The surface this binder covers is made mostly of helices, with a rim of loops that offer polar and charged side chains. It belongs to the periplasmic substrate-binding protein of a polar amino acid uptake ABC transporter from Alphaproteobacteria. Every structure and change in binding described here is a computational prediction rather than an experimental observation.

Target sequence: MINLKALALAAGIAFTGSVAYAQTLDCGTDTLCRVKAAGVLKIGTKDDYVPWSYRAADGSFKGMEVDIGNKIAKVLGVKTEFVKVNSANRFEFLAQGQIDLMIASASDTAERRKIVTFVHPNYYSSGYTVFLPAAVKATQWSEISGQTVCAVQGAWYNKPAQEQFGIKVLAFPGTAETEAAMTQGRCIGLLEDDNEINVRLSDPKWAGYQMPLPIQADTPWGMAVRQADQSSPFYYFVAGVISEMHRDGTLLDLEKANGIKNSAFLIRMHDALKDHIN

Starting minibinder, 91 residues: MLYANKLISFYNFMQEILKKSKGNIDKESLLDLKYLINATYATKASIEITGSDYEKEMAKNIVEQIDTLIDASPILKALAQGKYDELAKKI

Computed backbone of the complex, before any changes:
Amino acid sequence: MINLKALALAAGIAFTGSVAYAQTLDCGTDTLCRVKAAGVLKIGTKDDYVPWSYRAADGSFKGMEVDIGNKIAKVLGVKTEFVKVNSANRFEFLAQGQIDLMIASASDTAERRKIVTFVHPNYYSSGYTVFLPAAVKATQWSEISGQTVCAVQGAWYNKPAQEQFGIKVLAFPGTAETEAAMTQGRCIGLLEDDNEINVRLSDPKWAGYQMPLPIQADTPWGMAVRQADQSSPFYYFVAGVISEMHRDGTLLDLEKANGIKNSAFLIRMHDALKDHIN
Amino acid sequence: MLYANKLISFYNFMQEILKKSKGNIDKESLLDLKYLINATYATKASIEITGSDYEKEMAKNIVEQIDTLIDASPILKALAQGKYDELAKKI
Repeated sequence: MINLKALALAAGIAFTGSVAYAQTLDCGTDTLCRVKAAGVLKIGTKDDYVPWSYRAADGSFKGMEVDIGNKIAKVLGVKTEFVKVNSANRFEFLAQGQIDLMIASASDTAERRKIVTFVHPNYYSSGYTVFLPAAVKATQWSEISGQTVCAVQGAWYNKPAQEQFGIKVLAFPGTAETEAAMTQGRCIGLLEDDNEINVRLSDPKWAGYQMPLPIQADTPWGMAVRQADQSSPFYYFVAGVISEMHRDGTLLDLEKANGIKNSAFLIRMHDALKDHIN
Repeated sequence: MLYANKLISFYNFMQEILKKSKGNIDKESLLDLKYLINATYATKASIEITGSDYEKEMAKNIVEQIDTLIDASPILKALAQGKYDELAKKI
């Protein structure tokens, strides 16, 4: 009743490693499946944003955001591959599949939610303001109207700050380029996240500078995944891991390990969650 | 209210996993339920910190429904009590 040729084909299919390997190749658009099969999580992060994500002297990625990425990959049992992104290209890298996960100091705004899925809860937060030489006598935003500041391309506040305060923004690919332009006299200061400015002001290199203007628009940072992942096992996995890191104080420990004073956002998140057992 | 939509999604996914399992949960689904519970309470906490009064009220109401689901499900209740490792051993 069973012909020998049909039995041999079924046995050949059953004996080939291709049948077992084809199970892993059937991941389709399931990012968690593909990451596990590849044994590597591709994470987009910045390489010039001390101490959140940057390159050390040996060329390796370091920083709090790198530590978060490494902990997520460790829970998955996979290696990390960090891919350099910047504020202008990070969402495109994610959409094009060059990275699986973005951890790149990205403020979670309504505009950005149209093109990527942010992972909730957010893992950080910051407002924005201006880093100015101490010689600039200004305590209000109106006192720098008409002046030019340097900023990173793709920062969400570049356009709103120009519109609201009448400043001009000269935009550059990264933080190092904004610094160089300012020191060359192309702008009076840097338009930047307030927490980045606080880290700068702690460095003796910048002793002649200040943060004299009111902080604007505190906005949480989100990890991001592709829109196709918004209702996926990969989304829930990342959301669950970052939630546990809030609850158990890991994010506060990562701030300390990277020389960052514990932020109000992370303290409040931890305090809200620390009594949940999970 | 964007964050509140995620809470509704978490609720629906918990129900889907429980229904699909029919009392025979596997380790992958158990871990997914643990992460959905974690994400629910952390998202609520995030809304309490960053949200409007309207967003906070929405989140409160949705989480109350999730709490009801958790209390009614032996698996979810055990996970909410920190018993993931105990449950995973039985699988």

The binder's first helix sets Phe10 and Phe13 against target Tyr236, while its second runs from target Phe237 past Ala239 and Ser243 to Met269 and Phe265. Each round makes substitutions in the best design so far and is judged against it.

Round 1 changes lysine 6 to serine in the first helix, and the result is expected to be a stronger binder. The lysine lies against target Tyr235 and hydrogen-bonds to the backbone of Gln230. The serine instead hydrogen-bonds to target His120 and Tyr235, suggesting that a short polar group fits here. Elsewhere, binder Tyr3 trades its bonds to target Asp108 and Arg113 for Asn122, and binder Ser9 and Asn38 gain bonds to target Ser231 and Glu244, respectively. Ser6 is carried forward.

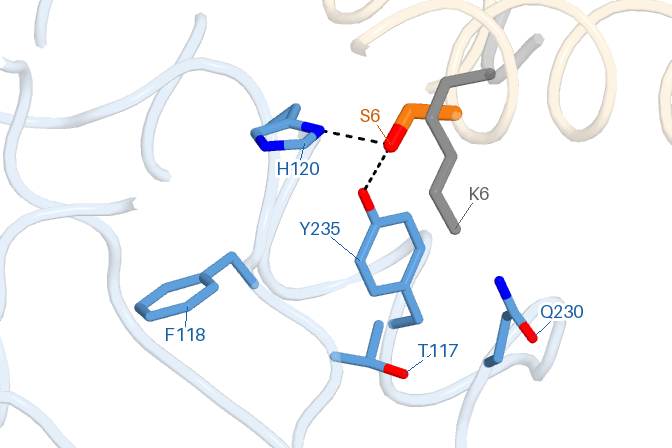
Lysine 6 to serine, with the old side chain gray, the new one orange, and target residues including His120, Gln230 and Tyr235 blue. Only one of the repeated predictions is pictured each time, with dashes for its possible hydrogen bonds; the text goes by what most predictions agree on, which may be fewer bonds.

Round 2 combines phenylalanine 10 to glutamate with lysine 34 to glycine. This variant is expected to be a far weaker binder, and it cannot be placed reliably on the target. Binder Phe10 normally nestles among target Tyr235, Tyr236 and Ala239, whereas Lys34 only grazes target Glu244 and Asn278. Burying a charge is probably costly, and glycine may loosen the second helix, but the effects cannot be separated.

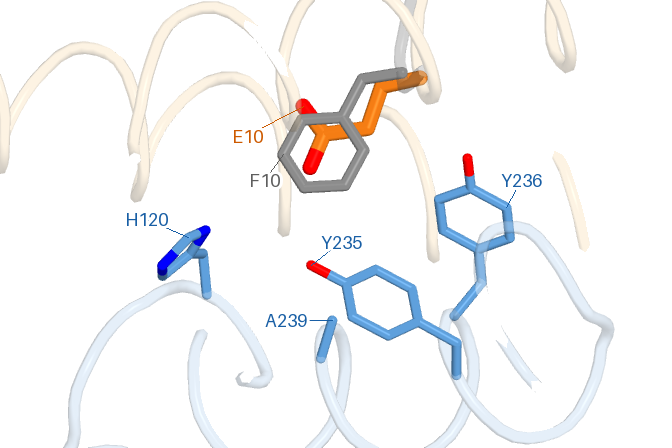
Phenylalanine 10 to glutamate, beside target Tyr235, Tyr236 and Ala239.

In round 3, threonine 50 to alanine leaves predicted binding about the same. This second-helix position keeps its contact with target Pro220 and loses Phe265, which appears to matter little here. Threonine stays.

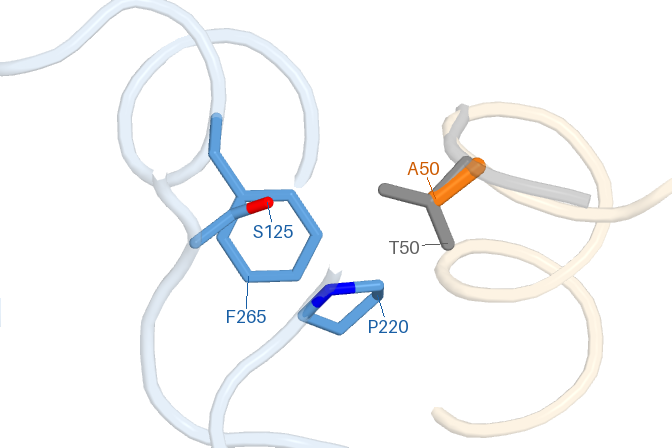
Threonine 50 to alanine, with target Ser125, Pro220 and Phe265.

Round 4, asparagine 38 to alanine in the second helix, is expected to give a stronger binder. The asparagine hydrogen-bonds to target Glu244, while alanine merely brushes Ser243, Glu244 and Asn278. Alanine favors a helix, and the lost bond may not repay the cost of stripping water from its partners. Small gains also appear elsewhere, including a bond from the backbone of binder Met1 to target Arg113. Ala38 is kept.

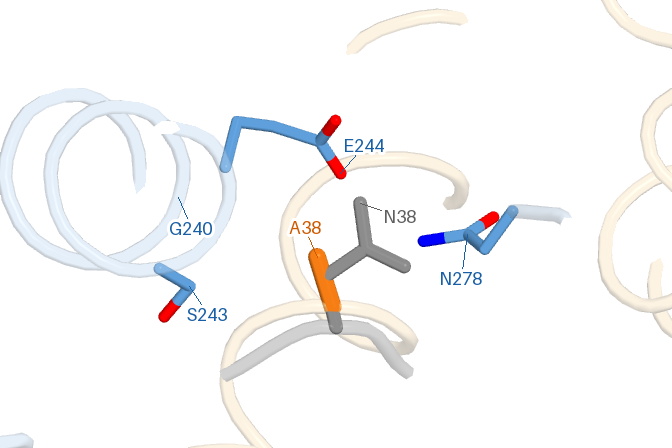
Asparagine 38 to alanine, near target Ser243, Glu244 and Asn278.

Round 5 takes tyrosine 35 to tryptophan, with no real change in expected binding. Both rings reach from the second helix to cover target Phe237, Gly240 and Val241. Tryptophan also touches target Val75, but the extra surface brings no evident benefit, and tyrosine remains.

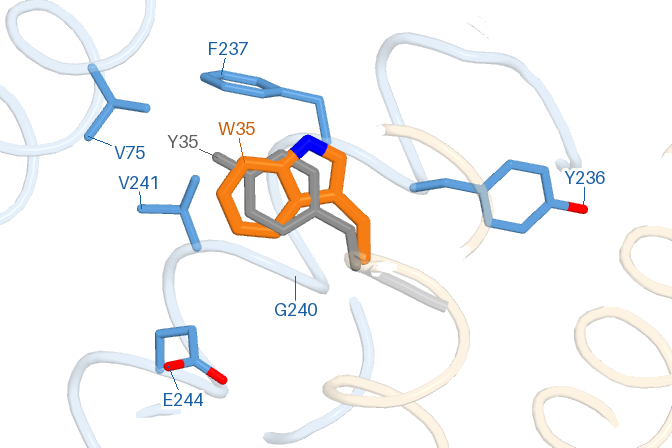
Tyrosine 35 to tryptophan, with target Val75, Phe237, Gly240 and Val241.

With alanine 45 to tyrosine, the design in round 6 is expected to be a weaker binder. The alanine, on the second helix, rests against target Met269 and Leu273. Tyrosine keeps Leu273, adds Ala272 and hydrogen-bonds to His276, but loses Met269. The snug fit of a methyl group may be worth more than these additions, and alanine is retained.

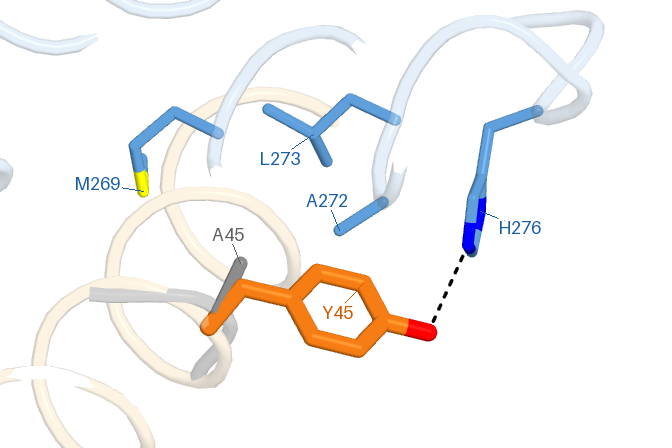
Alanine 45 to tyrosine, among target Met269, Ala272, Leu273 and His276.

Round 7 makes two first-helix substitutions, tyrosine 3 to arginine and phenylalanine 13 to glutamate, and the result is expected to be a stronger binder. Like the tyrosine, arginine contacts target His120 and hydrogen-bonds to Asn122, though it gives up the bond to that residue's backbone. It also reaches target Asp108 and Arg113, where attraction to the former may offset repulsion from the latter. Glutamate lies against target Tyr236 as the phenylalanine does, and binder Thr43 gains contact with target His120. Both substitutions go forward, and neither can be credited alone.

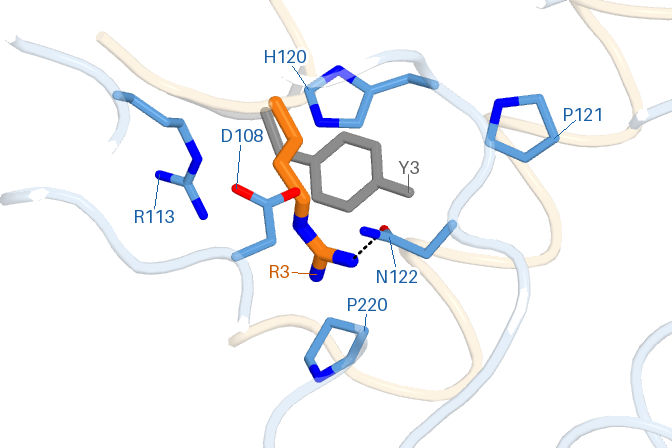
Tyrosine 3 to arginine, with target Asp108, Arg113, His120 and Asn122.

Round 8 pairs alanine 39 to tryptophan with serine 46 to histidine. A far weaker binder is expected, and no trustworthy arrangement of the complex emerges. In the best design so far, these second-helix residues sit close to the target: Ala39 meets target Ala239, and Ser46 touches target Met269 and bonds to Asn122. Crowding by either ring is a plausible cause, and the pair is dropped.

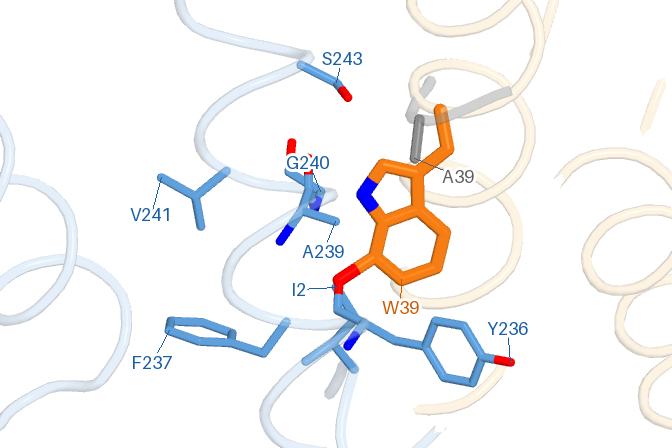
Alanine 39 to tryptophan, near target Tyr236, Ala239 and Gly240.

Round 9 changes alanine 42 to isoleucine, and this design is expected to be a far weaker binder. From the middle of the second helix, alanine touches target Pro121, Ser243 and Leu273, to which isoleucine adds His246 and Met269. However, binder Phe10 loses target Tyr235 and Ala239, and binder Lys34 comes near the like charge of target Arg247. The branched side chain seems to lever the binder out of position, so a local gain in contact can mislead. Alanine stays.

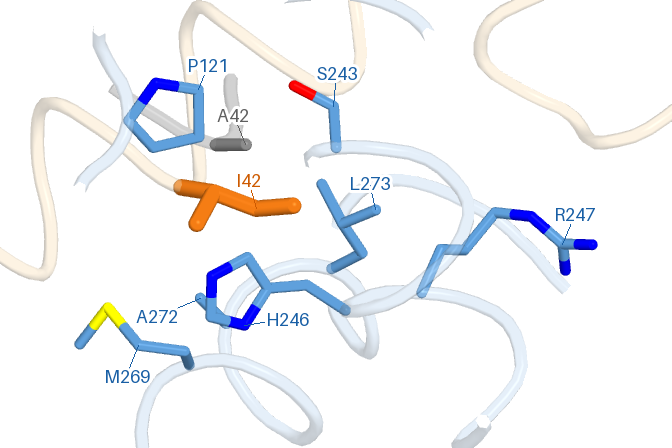
Alanine 42 to isoleucine, with target Pro121, Ser243, His246, Met269 and Leu273.

In round 10, arginine 3 to lysine and tyrosine 41 to phenylalanine together yield an about equally strong predicted binder. Lysine stays against target Arg113 and His120 but lets go of Asp108 and Asn122. On the second helix, phenylalanine meets target His276 just as tyrosine does, so that contact seems to need only the ring. Neither substitution is adopted.

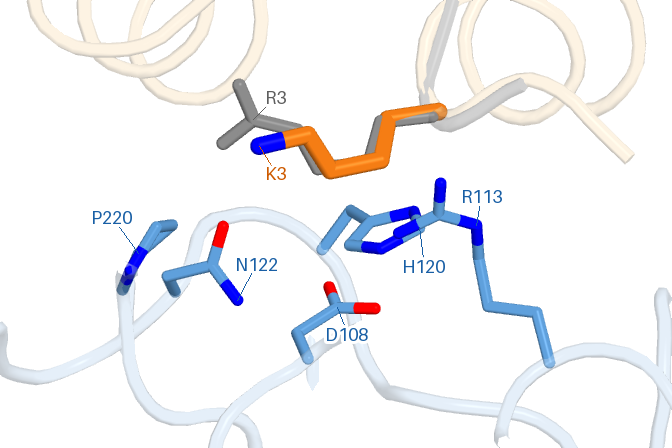
Arginine 3 to lysine, beside target Asp108, Arg113, His120 and Asn122.

Round 11, lysine 34 to asparagine, makes little difference to expected binding. A packing contact with target Asn278 becomes a hydrogen bond to it. At this end of the target chain, water probably competes well for such a bond. Lysine is retained.

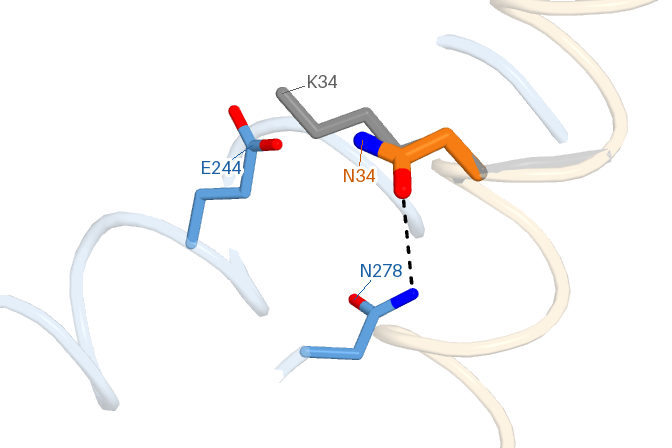
Lysine 34 to asparagine, with target Glu244 and Asn278.

Round 12 joins alanine 39 to leucine with isoleucine 49 to leucine, and the variant is expected to be a weaker binder. Position 49 keeps its contacts with target Phe265, Arg268 and Met269. Binder Leu39 extends beyond target Ala239 to Tyr236, while binder Ser6 loses its hydrogen bond to target Tyr235, and Ser9 its bonds to target Ser231 and Tyr236. Bulk at 39 is the likelier cause, although the pairing leaves this unproven. Both are set aside.

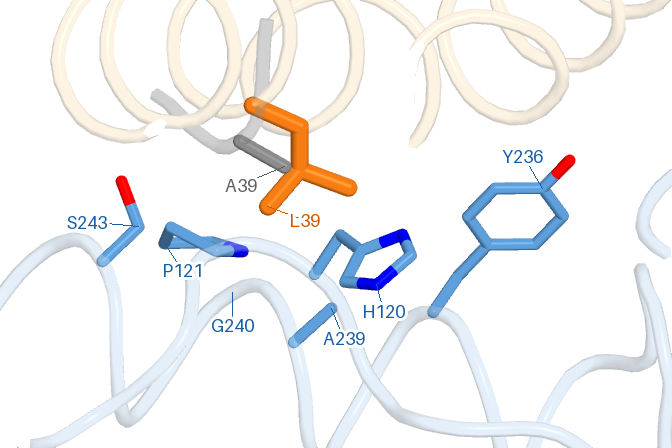
Alanine 39 to leucine, near target Tyr236, Ala239 and Gly240.

In round 13, tyrosine 35 to leucine is expected to bind about as well as the best design so far. Leucine still covers target Phe237 and Gly240 but misses Val241. Taken with the tryptophan result, this suggests a patch that accepts various large hydrophobic groups. Tyrosine stays.

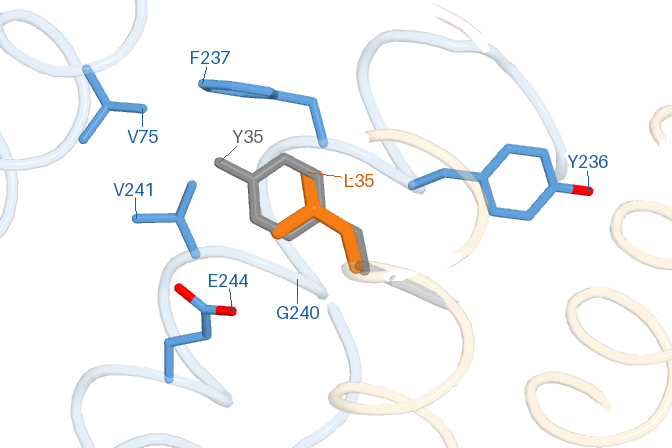
Tyrosine 35 to leucine, with target Phe237, Gly240 and Val241.

Round 14 changes alanine 39 to tyrosine, and a far weaker binder is expected. The ring keeps target Ala239, adds Tyr236 and Gly240, and hydrogen-bonds to the backbone of Tyr236. Yet binder Ser6 and Ser9 lose the same bonds as in round 12. This single substitution supports the inference that bulk at 39, whether leucine, tyrosine or tryptophan, disturbs the seating of the first helix. Alanine remains.

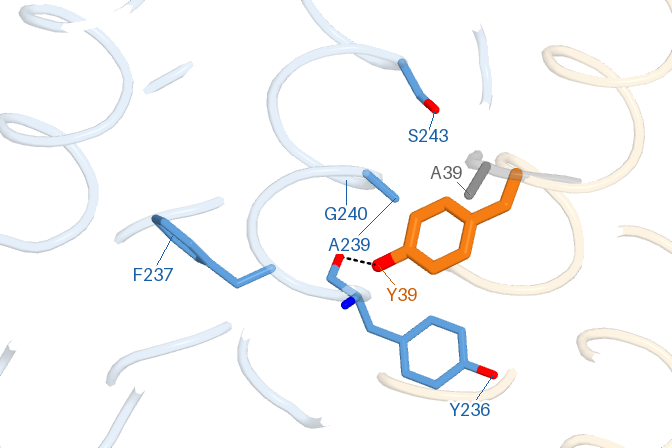
Alanine 39 to tyrosine, beside target Tyr236, Ala239 and Gly240.

Round 15 takes methionine 1 to phenylalanine, and predicted binding is essentially unchanged. This loop residue bonds to target Arg113 through its backbone in both versions, which probably explains why the side chain matters little. Methionine is kept.

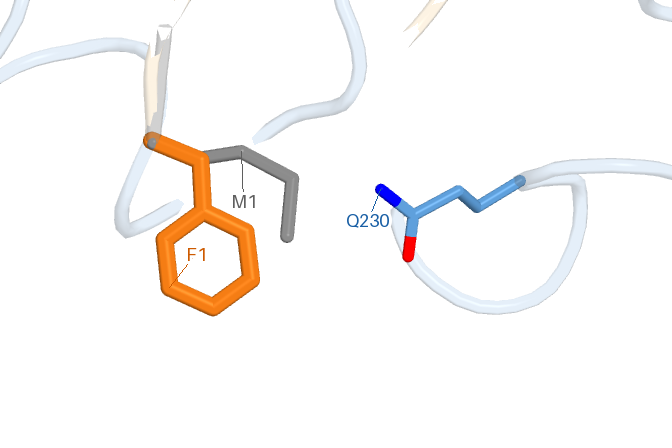
Methionine 1 to phenylalanine, with target Gln230.

The best design overall comes from round 7 and is expected to be a far stronger binder than the start, with a confidently modelled interface. It carries tyrosine 3 to arginine, lysine 6 to serine, phenylalanine 13 to glutamate and asparagine 38 to alanine.

Final sequence: MLRANSLISFYNEMQEILKKSKGNIDKESLLDLKYLIAATYATKASIEITGSDYEKEMAKNIVEQIDTLIDASPILKALAQGKYDELAKKI

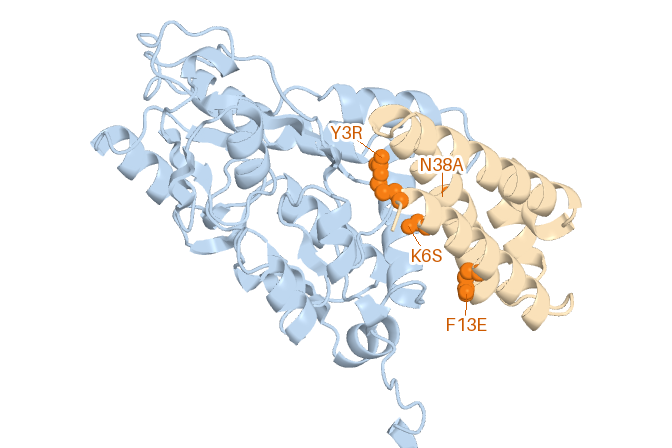
The final complex, with the target pale blue, the binder pale orange, and side chains that differ from the start as orange spheres.

Against this target, the predictions favor a second helix that can lie close to the surface. That means alanine at binder positions 38, 39, 42 and 45, flanked by larger residues: a sizeable hydrophobic group at 35 over target Phe237 and Gly240, a ring at 41 against target His276, and an aliphatic chain at 49 by target Phe265 and Met269.

On the first helix, they favor Phe10 against target Tyr235 and Tyr236, with serines at 6 and 9 supplying hydrogen bonds. Arginine at 3 and glutamate at 13 are favored as a pair. Binder positions 1, 34 and 50 tolerate the single substitutions tried. The main things to avoid are added bulk at 39, 42 and 45, even when it creates new contacts, and probably a charge at 10.